# Nanobody side chains against an AlpA family phage regulatory protein

Our target is an AlpA family phage regulatory protein from Pseudohongiella sp.: MNQSTPIHLLRMPDVTKRMGVSKATIYNMINEGTFPPPVKLGERTSVFPEHEVAKLQTAIIAGASNEEVKQIVISIQETRKFGH

Our starting nanobody is: EVQLVESGGGLVQAGGFLRLSCELRGSISSLRFMAWFRQAPGKEREFVAGMNVFAEYAEFVKGRFTISRDNAKSTVYLQMSSLKPEDTAIYFCARLERLGLLSRPENFAYWGRGTQVTVSS

Predicted complex (target, then binder):
């Protein structure tokens, strides 16, 4: 992804607002593989790329199954390795 | 039993267009986790395009090919444009077996027999 779109990093409170769920629910989704894990900024700061959260929102709104969401999360994590 | 049947291949001039079809037949009617791979003579099968909720494309075909599906017809399509001689290959439709990346052929167990695409200069 080499476009000029700025990358926004979200903190957990922003993620819970975006997703309409509790912090505990986000962590459960991460454990189950249905939400991308956070990116660490320093020792105590965890952030979430906004475009990844938006992608999950789009898929869930479209009625994606658990398996479809898990595959999206796998693809997101691969993209992180190669800067896509 | 699951069967994937490709069609729409053929001989086309460089710069031309083709639309490949892959019909899913048998006990499974869901088109989730479908992908297209290709194999040129003497080469390994390589990922072309795949579809879950979102489409994914190999870098070499980005912008020229479009994957889509029609659930009512149990069919996945590959719309190919701006074809080049290096696109000459047998194109295979496949369906994911193991949850994972759509770009990895080892994650697929269900394969069609393939359809030949030949692009002349």
């Amino acid at each position: 992804m080499n476009q000029s779109t700025p990358i926004h990093l979200l903190r957990m409170p922003d993620v819970t607002k975006r997703m309409g769920v509790s912090k505990a629910t986000i962590y459960n989704m991460i454990n189950e593989g249905t939400f991308p894990p956070p990116v660490k900024l320093g020792e105590r700061t965890s952030v979430f790329p906004e475009h990844e959260v938006a992608k999950l929102q789009t898929a869930i709104i479209a009625g994606a199954s658990n398996e479809e969401v898990k595959q999206i999360v796998i693809s997101i994590q691969e993209t992180r390795k190669f800067g896509h | 039993e699951v069967q994937l049947v490709e069609s729409g291949g053929g001989l086309v001039q460089a710069g031309g267009f083709l639309r490949l079809s892959c019909e899913l037949r048998g006990s499974i009617s869901s088109l989730r986790f479908m992908a297209w791979f290709r194999q040129a003579p003497g080469k390994e099968r390589e990922f072309v395009a795949g579809m879950n909720v979102f489409a994914e494309y190999a870098e070499f075909v980005k912008g020229r090919f479009t994957i889509s599906r029609d659930n009512a017809k149990s069919t996945v399509y590959l719309q190919m444009s701006s074809l080049k001689p290096e696109d000459t290959a047998i194109y295979f439709c496949a369906r994911l077996e193991r949850l994972g990346l759509l770009s990895r052929p080892e994650n697929f167990a269900y394969w069609g027999r393939g359809t030949q695409v030949t692009v002349s200069s």

The site is mostly helical. The binder's CDR2 covers target A59 and I72, CDR1 lies near target E67 and E68, and CDR3 meets target Q71, I74 and E78. Numbering is sequential along each chain, with no antibody scheme.

Every structure and outcome here is a computational prediction; nothing comes from an assay. Each candidate changes the binder and is compared with the parent sequence, the best design so far.

## F33→Y + L101→K

This first pair is predicted to destabilize the complex severely. In the parent, binder F33 rests against target E67, E68 and Q71, and binder L101 against target I74 and E78. Lysine could pair with E78 but may cover I74 poorly. With no reliable pose, we cannot see what it does.

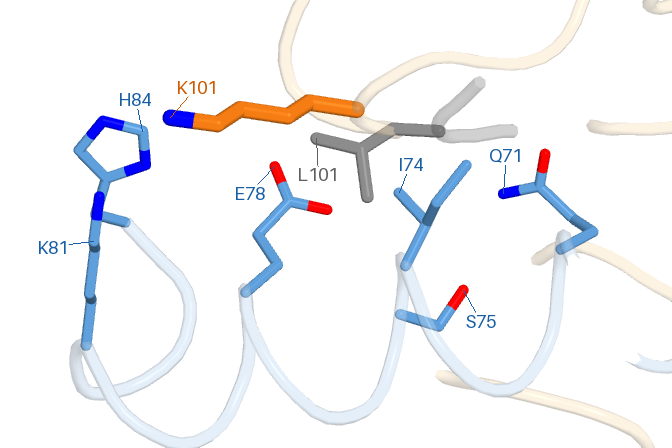
L101→K near target I74 and E78, with the old side chain gray, the new one orange and target residues blue. Only one of the repeated predictions is pictured each time, with dashes for its possible hydrogen bonds; only those that persist from model to model count as bonds in the text.

## V53→T + F54→M

Here too, the prediction is strong destabilization, and the parent stays. Both original residues touch target A59 and I72. Threonine brings a hydroxyl to this nonpolar patch while methionine gives up a flat ring, and either could be costly.

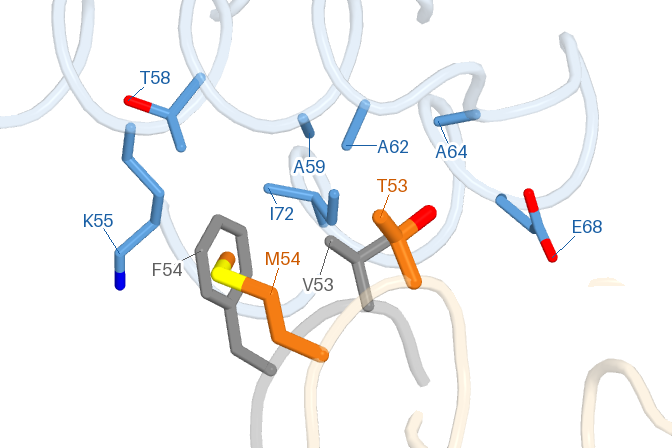
V53→T + F54→M beside target K55, A59 and I72.

## F33→N + N52→L

These changes are predicted to destabilize the complex greatly. Binder N52 hydrogen-bonds to target Q71 and the E68 backbone, which a leucine side chain cannot do. Position 33 also loses its ring, so the cause is uncertain.

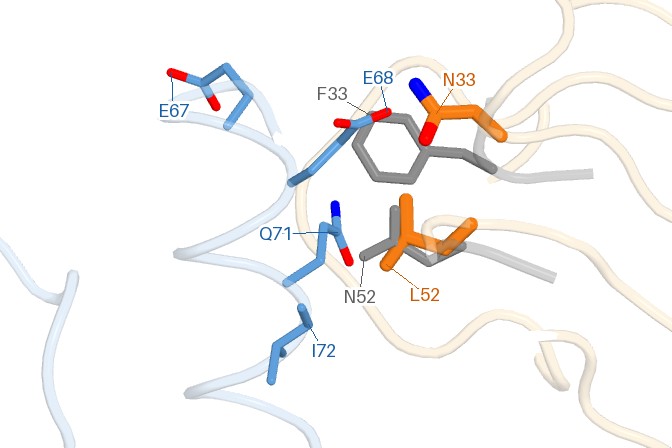
F33→N + N52→L near target E67, E68 and Q71.

## F33→I + N52→D + L101→G

Predicted stability falls steeply. Aspartate would put negative charge beside target E68, and glycine removes the side chain covering target I74. Both are plausible costs, though neither is separable from the change at 33.

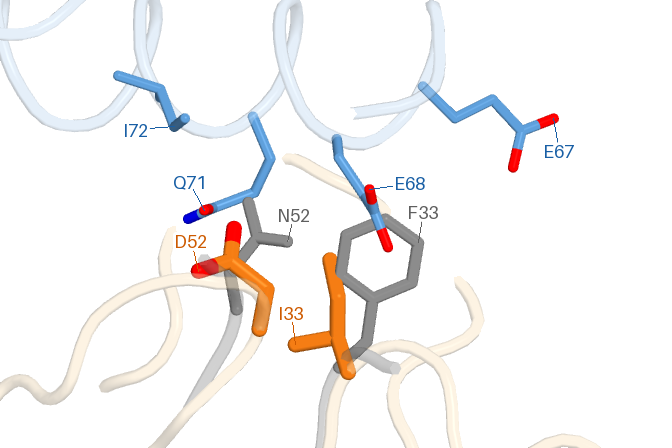
F33→I and N52→D laid onto the parent's pose, near target E68 and Q71.

## N52→T + V53→K + E56→S

The model predicts a heavily destabilized complex. Lysine would carry charge toward target A59 and I72. The shorter threonine and serine may fail to reach target Q71 and S75, hydrogen-bond partners of the original residues.

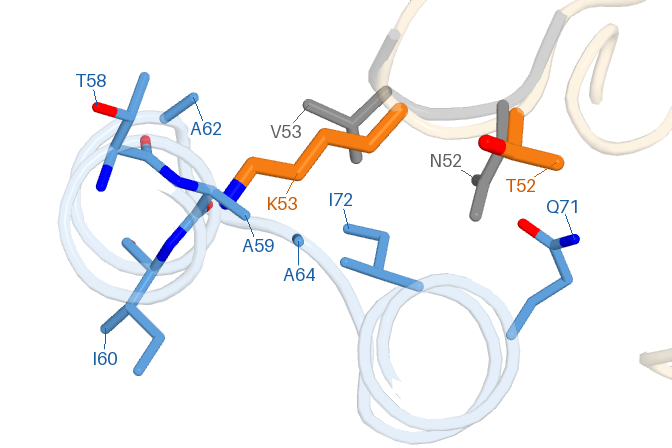
N52→T and V53→K laid onto the parent's pose, near target A59, Q71 and I72.

## G100→T + L102→V

Strong destabilization is predicted for this pair. Binder G100 bonds to target Q71 through its backbone, and binder L102 leans on the same residue. Side chains that branch near the backbone may distort this close approach.

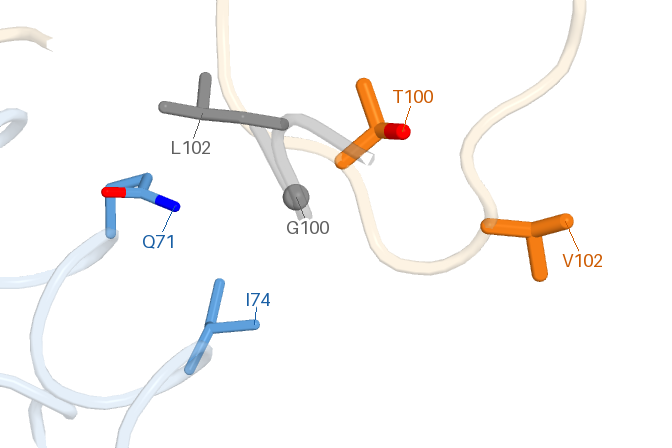
G100→T + L102→V laid onto the parent's pose, beside target Q71 and I74.

## R32→N + L102→Q + R104→H

This candidate is predicted to destabilize the complex substantially. Binder R32 reaches target S65 and E68, while binder R104 only grazes target E78. Replacing both removes positive charge near glutamates, and position 102 turns polar. We cannot tell which matters most.

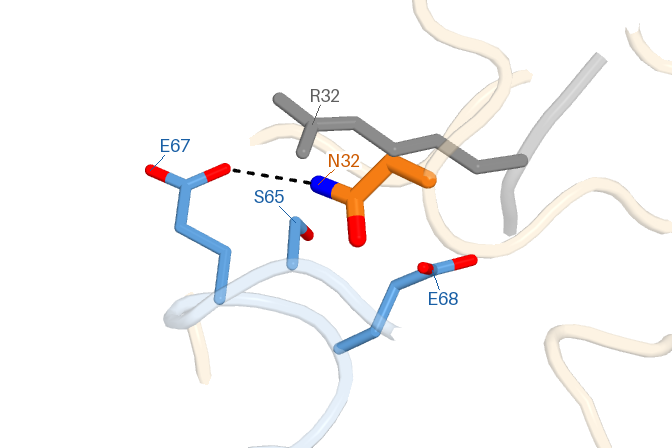
R32→N near target S65, E67 and E68.

## R32→H + V53→M + L102→N

Again, the computed complex is far less stable. Histidine lacks arginine's reach toward target S65, and asparagine offers target Q71 less nonpolar surface than leucine. Methionine seems chemically reasonable beside target I72, but no dependable pose shows its fit.

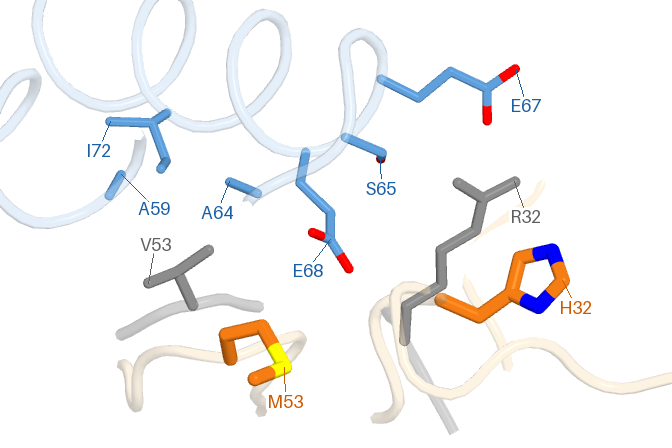
R32→H and V53→M laid onto the parent's pose, near target A59, S65, E68 and I72.

## N52→D + L99→I + L102→E

Together these are predicted to destabilize the complex sharply. New carboxylates approach a surface already bearing target E67, E68 and E78, suggesting repulsion. Isoleucine also reshapes binder position 99, which touches target K70, Q71 and I74.

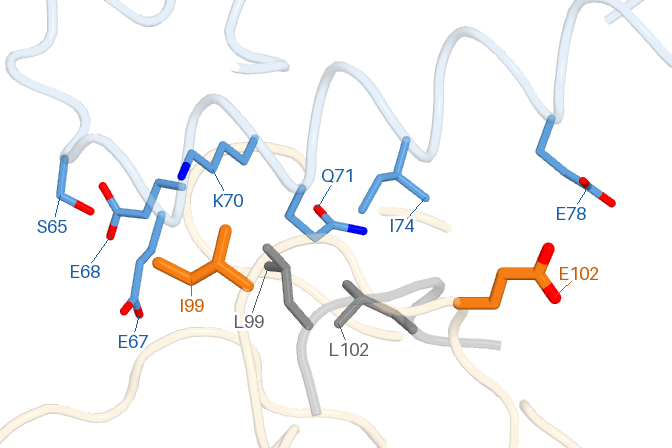
L99→I and L102→E laid onto the parent's pose, near target K70, Q71, I74 and E78.

## R32→K + F33→G + L101→F

A large destabilization is predicted. Lysine keeps the charge near target E68, and phenylalanine keeps a nonpolar group near target I74, while glycine strips position 33 of its side chain. The parent's contacts do not identify a cause.

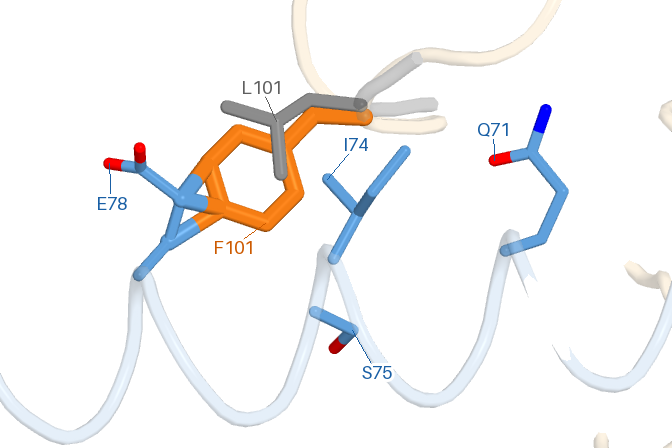
L101→F near target I74, S75 and E78.

## R32→E + L99→F

The pair is predicted to leave the complex much less stable, so the starting sequence remains our parent. Reversing the charge at 32 may repel target E68, and a rigid ring at 99 may crowd target K70, Q71 and I74.

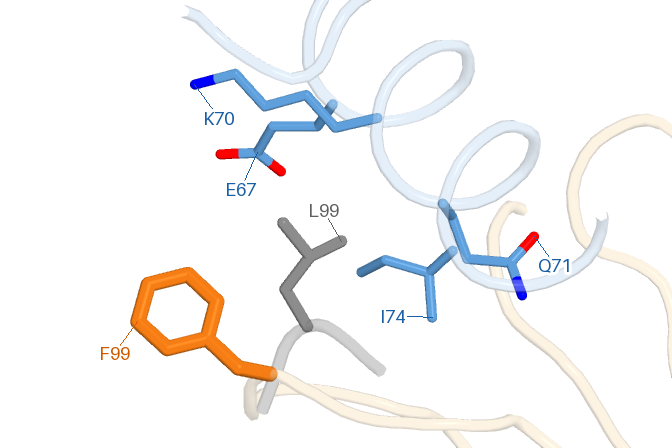
L99→F laid onto the parent's pose, beside target K70, Q71 and I74.

## V53→W + F54→Y + L101→Y

This combination is predicted to stabilize the complex, and it becomes the parent sequence. Binder W53 keeps valine's contacts with target A59, E68 and I72 and extends to A62 and A64. Small alanines plausibly leave room for its broad ring.

Binder Y54 loses target T58 but gains a hydrogen bond to the target's K55 backbone. Binder Y101 retains target I74 and E78 while reaching K81 and F82.

The neighbors shift too. Binder L102 and S103 now hydrogen-bond to target E78. Binder F33 and N52 no longer lean on target E68, and N52 loses its bond to target Q71. Broader coverage and new bonds may outweigh those losses, but no single change can take the credit.

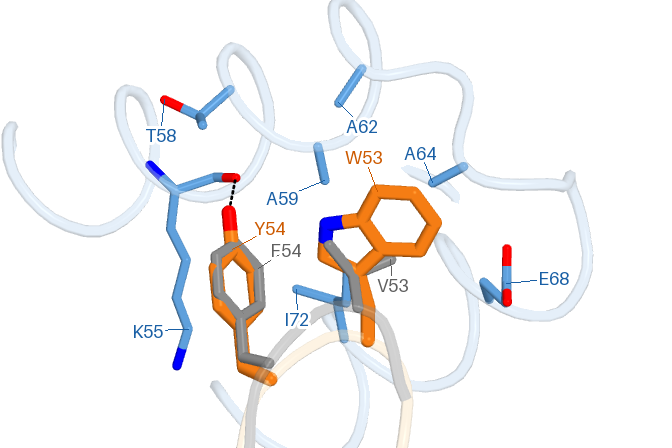
V53→W + F54→Y among target K55, A59, A62, A64 and I72.

## R32→A + L102→P

Against the new parent, these changes are predicted to destabilize the complex drastically. Alanine removes the salt bridge that binder R32 now makes with target E68. Proline lacks a backbone NH, so it presumably cannot preserve position 102's bond to target E78.

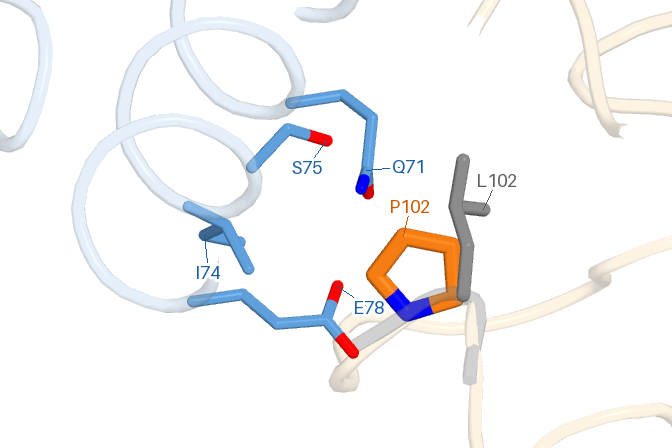
L102→P laid onto the parent's pose, near target I74 and E78.

## N52→I + E56→G + G100→A

The predicted result is major destabilization. Binder E56 now forms a salt bridge with target K55, which glycine cannot supply. Isoleucine at 52 and an added methyl at 100 could both disturb the fit around target Q71.

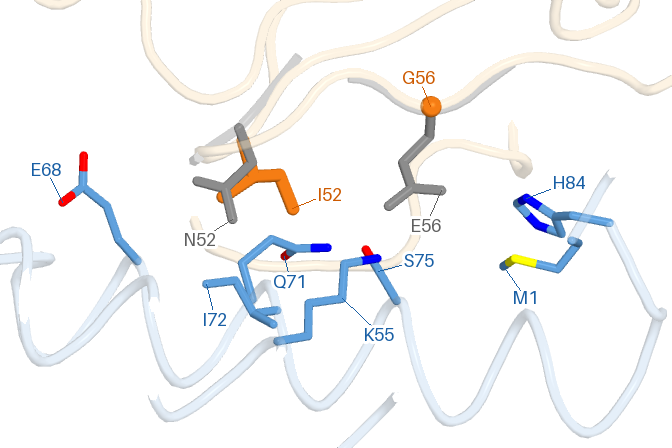
N52→I and E56→G laid onto the parent's pose, near target K55, Q71 and S75.

## W53→F + G100→K + Y101→D

This set is predicted to destabilize the complex profoundly, and the parent stands. Phenylalanine may cover less of the target's alanine patch, and lysine adds bulk where the binder backbone meets target Q71. Aspartate trades a ring against target I74 and F82 for negative charge near E78.

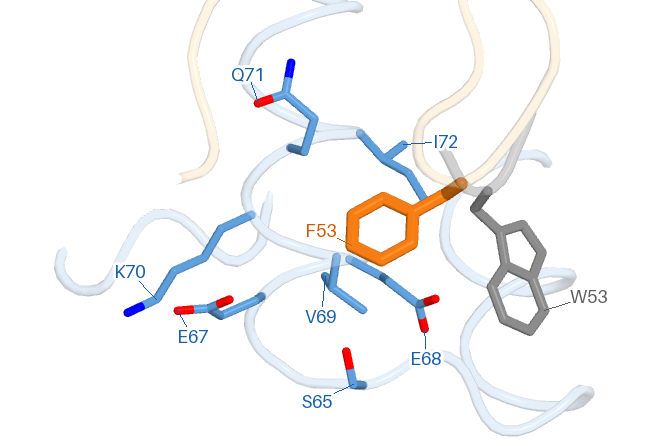
W53→F laid onto the parent's pose, near target E68, Q71 and I72.

## F33→T + E59→L

These changes are predicted to stabilize the complex, and both are kept. Binder E59 only brushes target G83 and H84, whereas leucine settles against them, perhaps because a nonpolar side chain is easier to bury there.

Binder T33 retains just a faint touch on target Q71, where phenylalanine made fuller contact, and binder R32 loses its salt bridge to target E68. Neither the ring nor the bridge is therefore essential in this model. Leucine is the likelier source of the gain, though it is never tested alone.

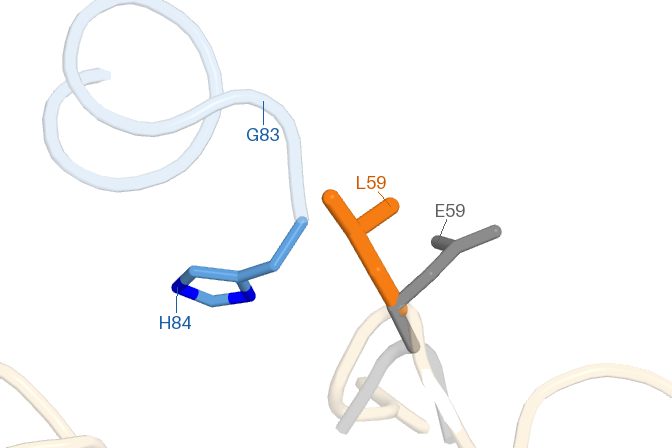
E59→L beside target G83 and H84.

## The resulting design

The best design overall carries F33→T + V53→W + F54→Y + E59→L + L101→Y: EVQLVESGGGLVQAGGFLRLSCELRGSISSLRTMAWFRQAPGKEREFVAGMNWYAEYALFVKGRFTISRDNAKSTVYLQMSSLKPEDTAIYFCARLERLGYLSRPENFAYWGRGTQVTVSS

Its complex is predicted to be far more stable than the starting one, with moderate confidence in the interface.

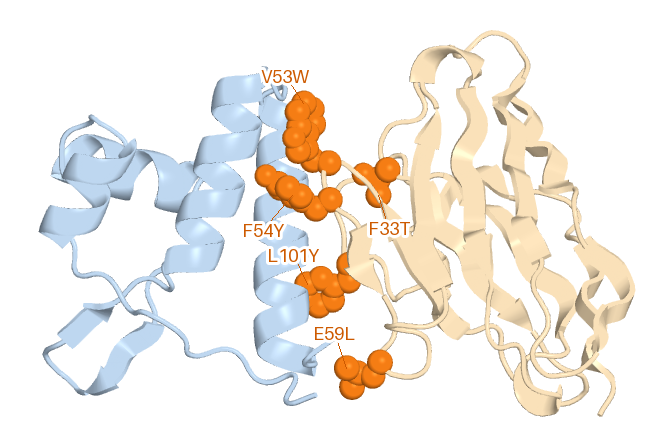
The whole final complex, with the target pale blue, the binder pale orange and the changed side chains as orange spheres.

## What this target wants

The predictions favor large aromatics on the helical surface: binder W53 over target A59, A62, A64 and I72, Y54 at target K55, and Y101 against target I74, E78 and F82. They favor leucines at binder 99, beside target K70, Q71 and I74, and at binder 59, beside target G83 and H84.

Polar contacts complete the modelled interface. Binder E56 pairs with target K55, binder N52 and the G100 backbone meet target Q71, and the L102 backbone and S103 bond to target E78. CDR1 contributes little in the final model.

The predictions argue against added bulk at 100, proline at 102, polar replacements at 53 and new acids near the target's glutamates. Those warnings are inferences, because every discarded candidate combines changes and none yields a trustworthy pose.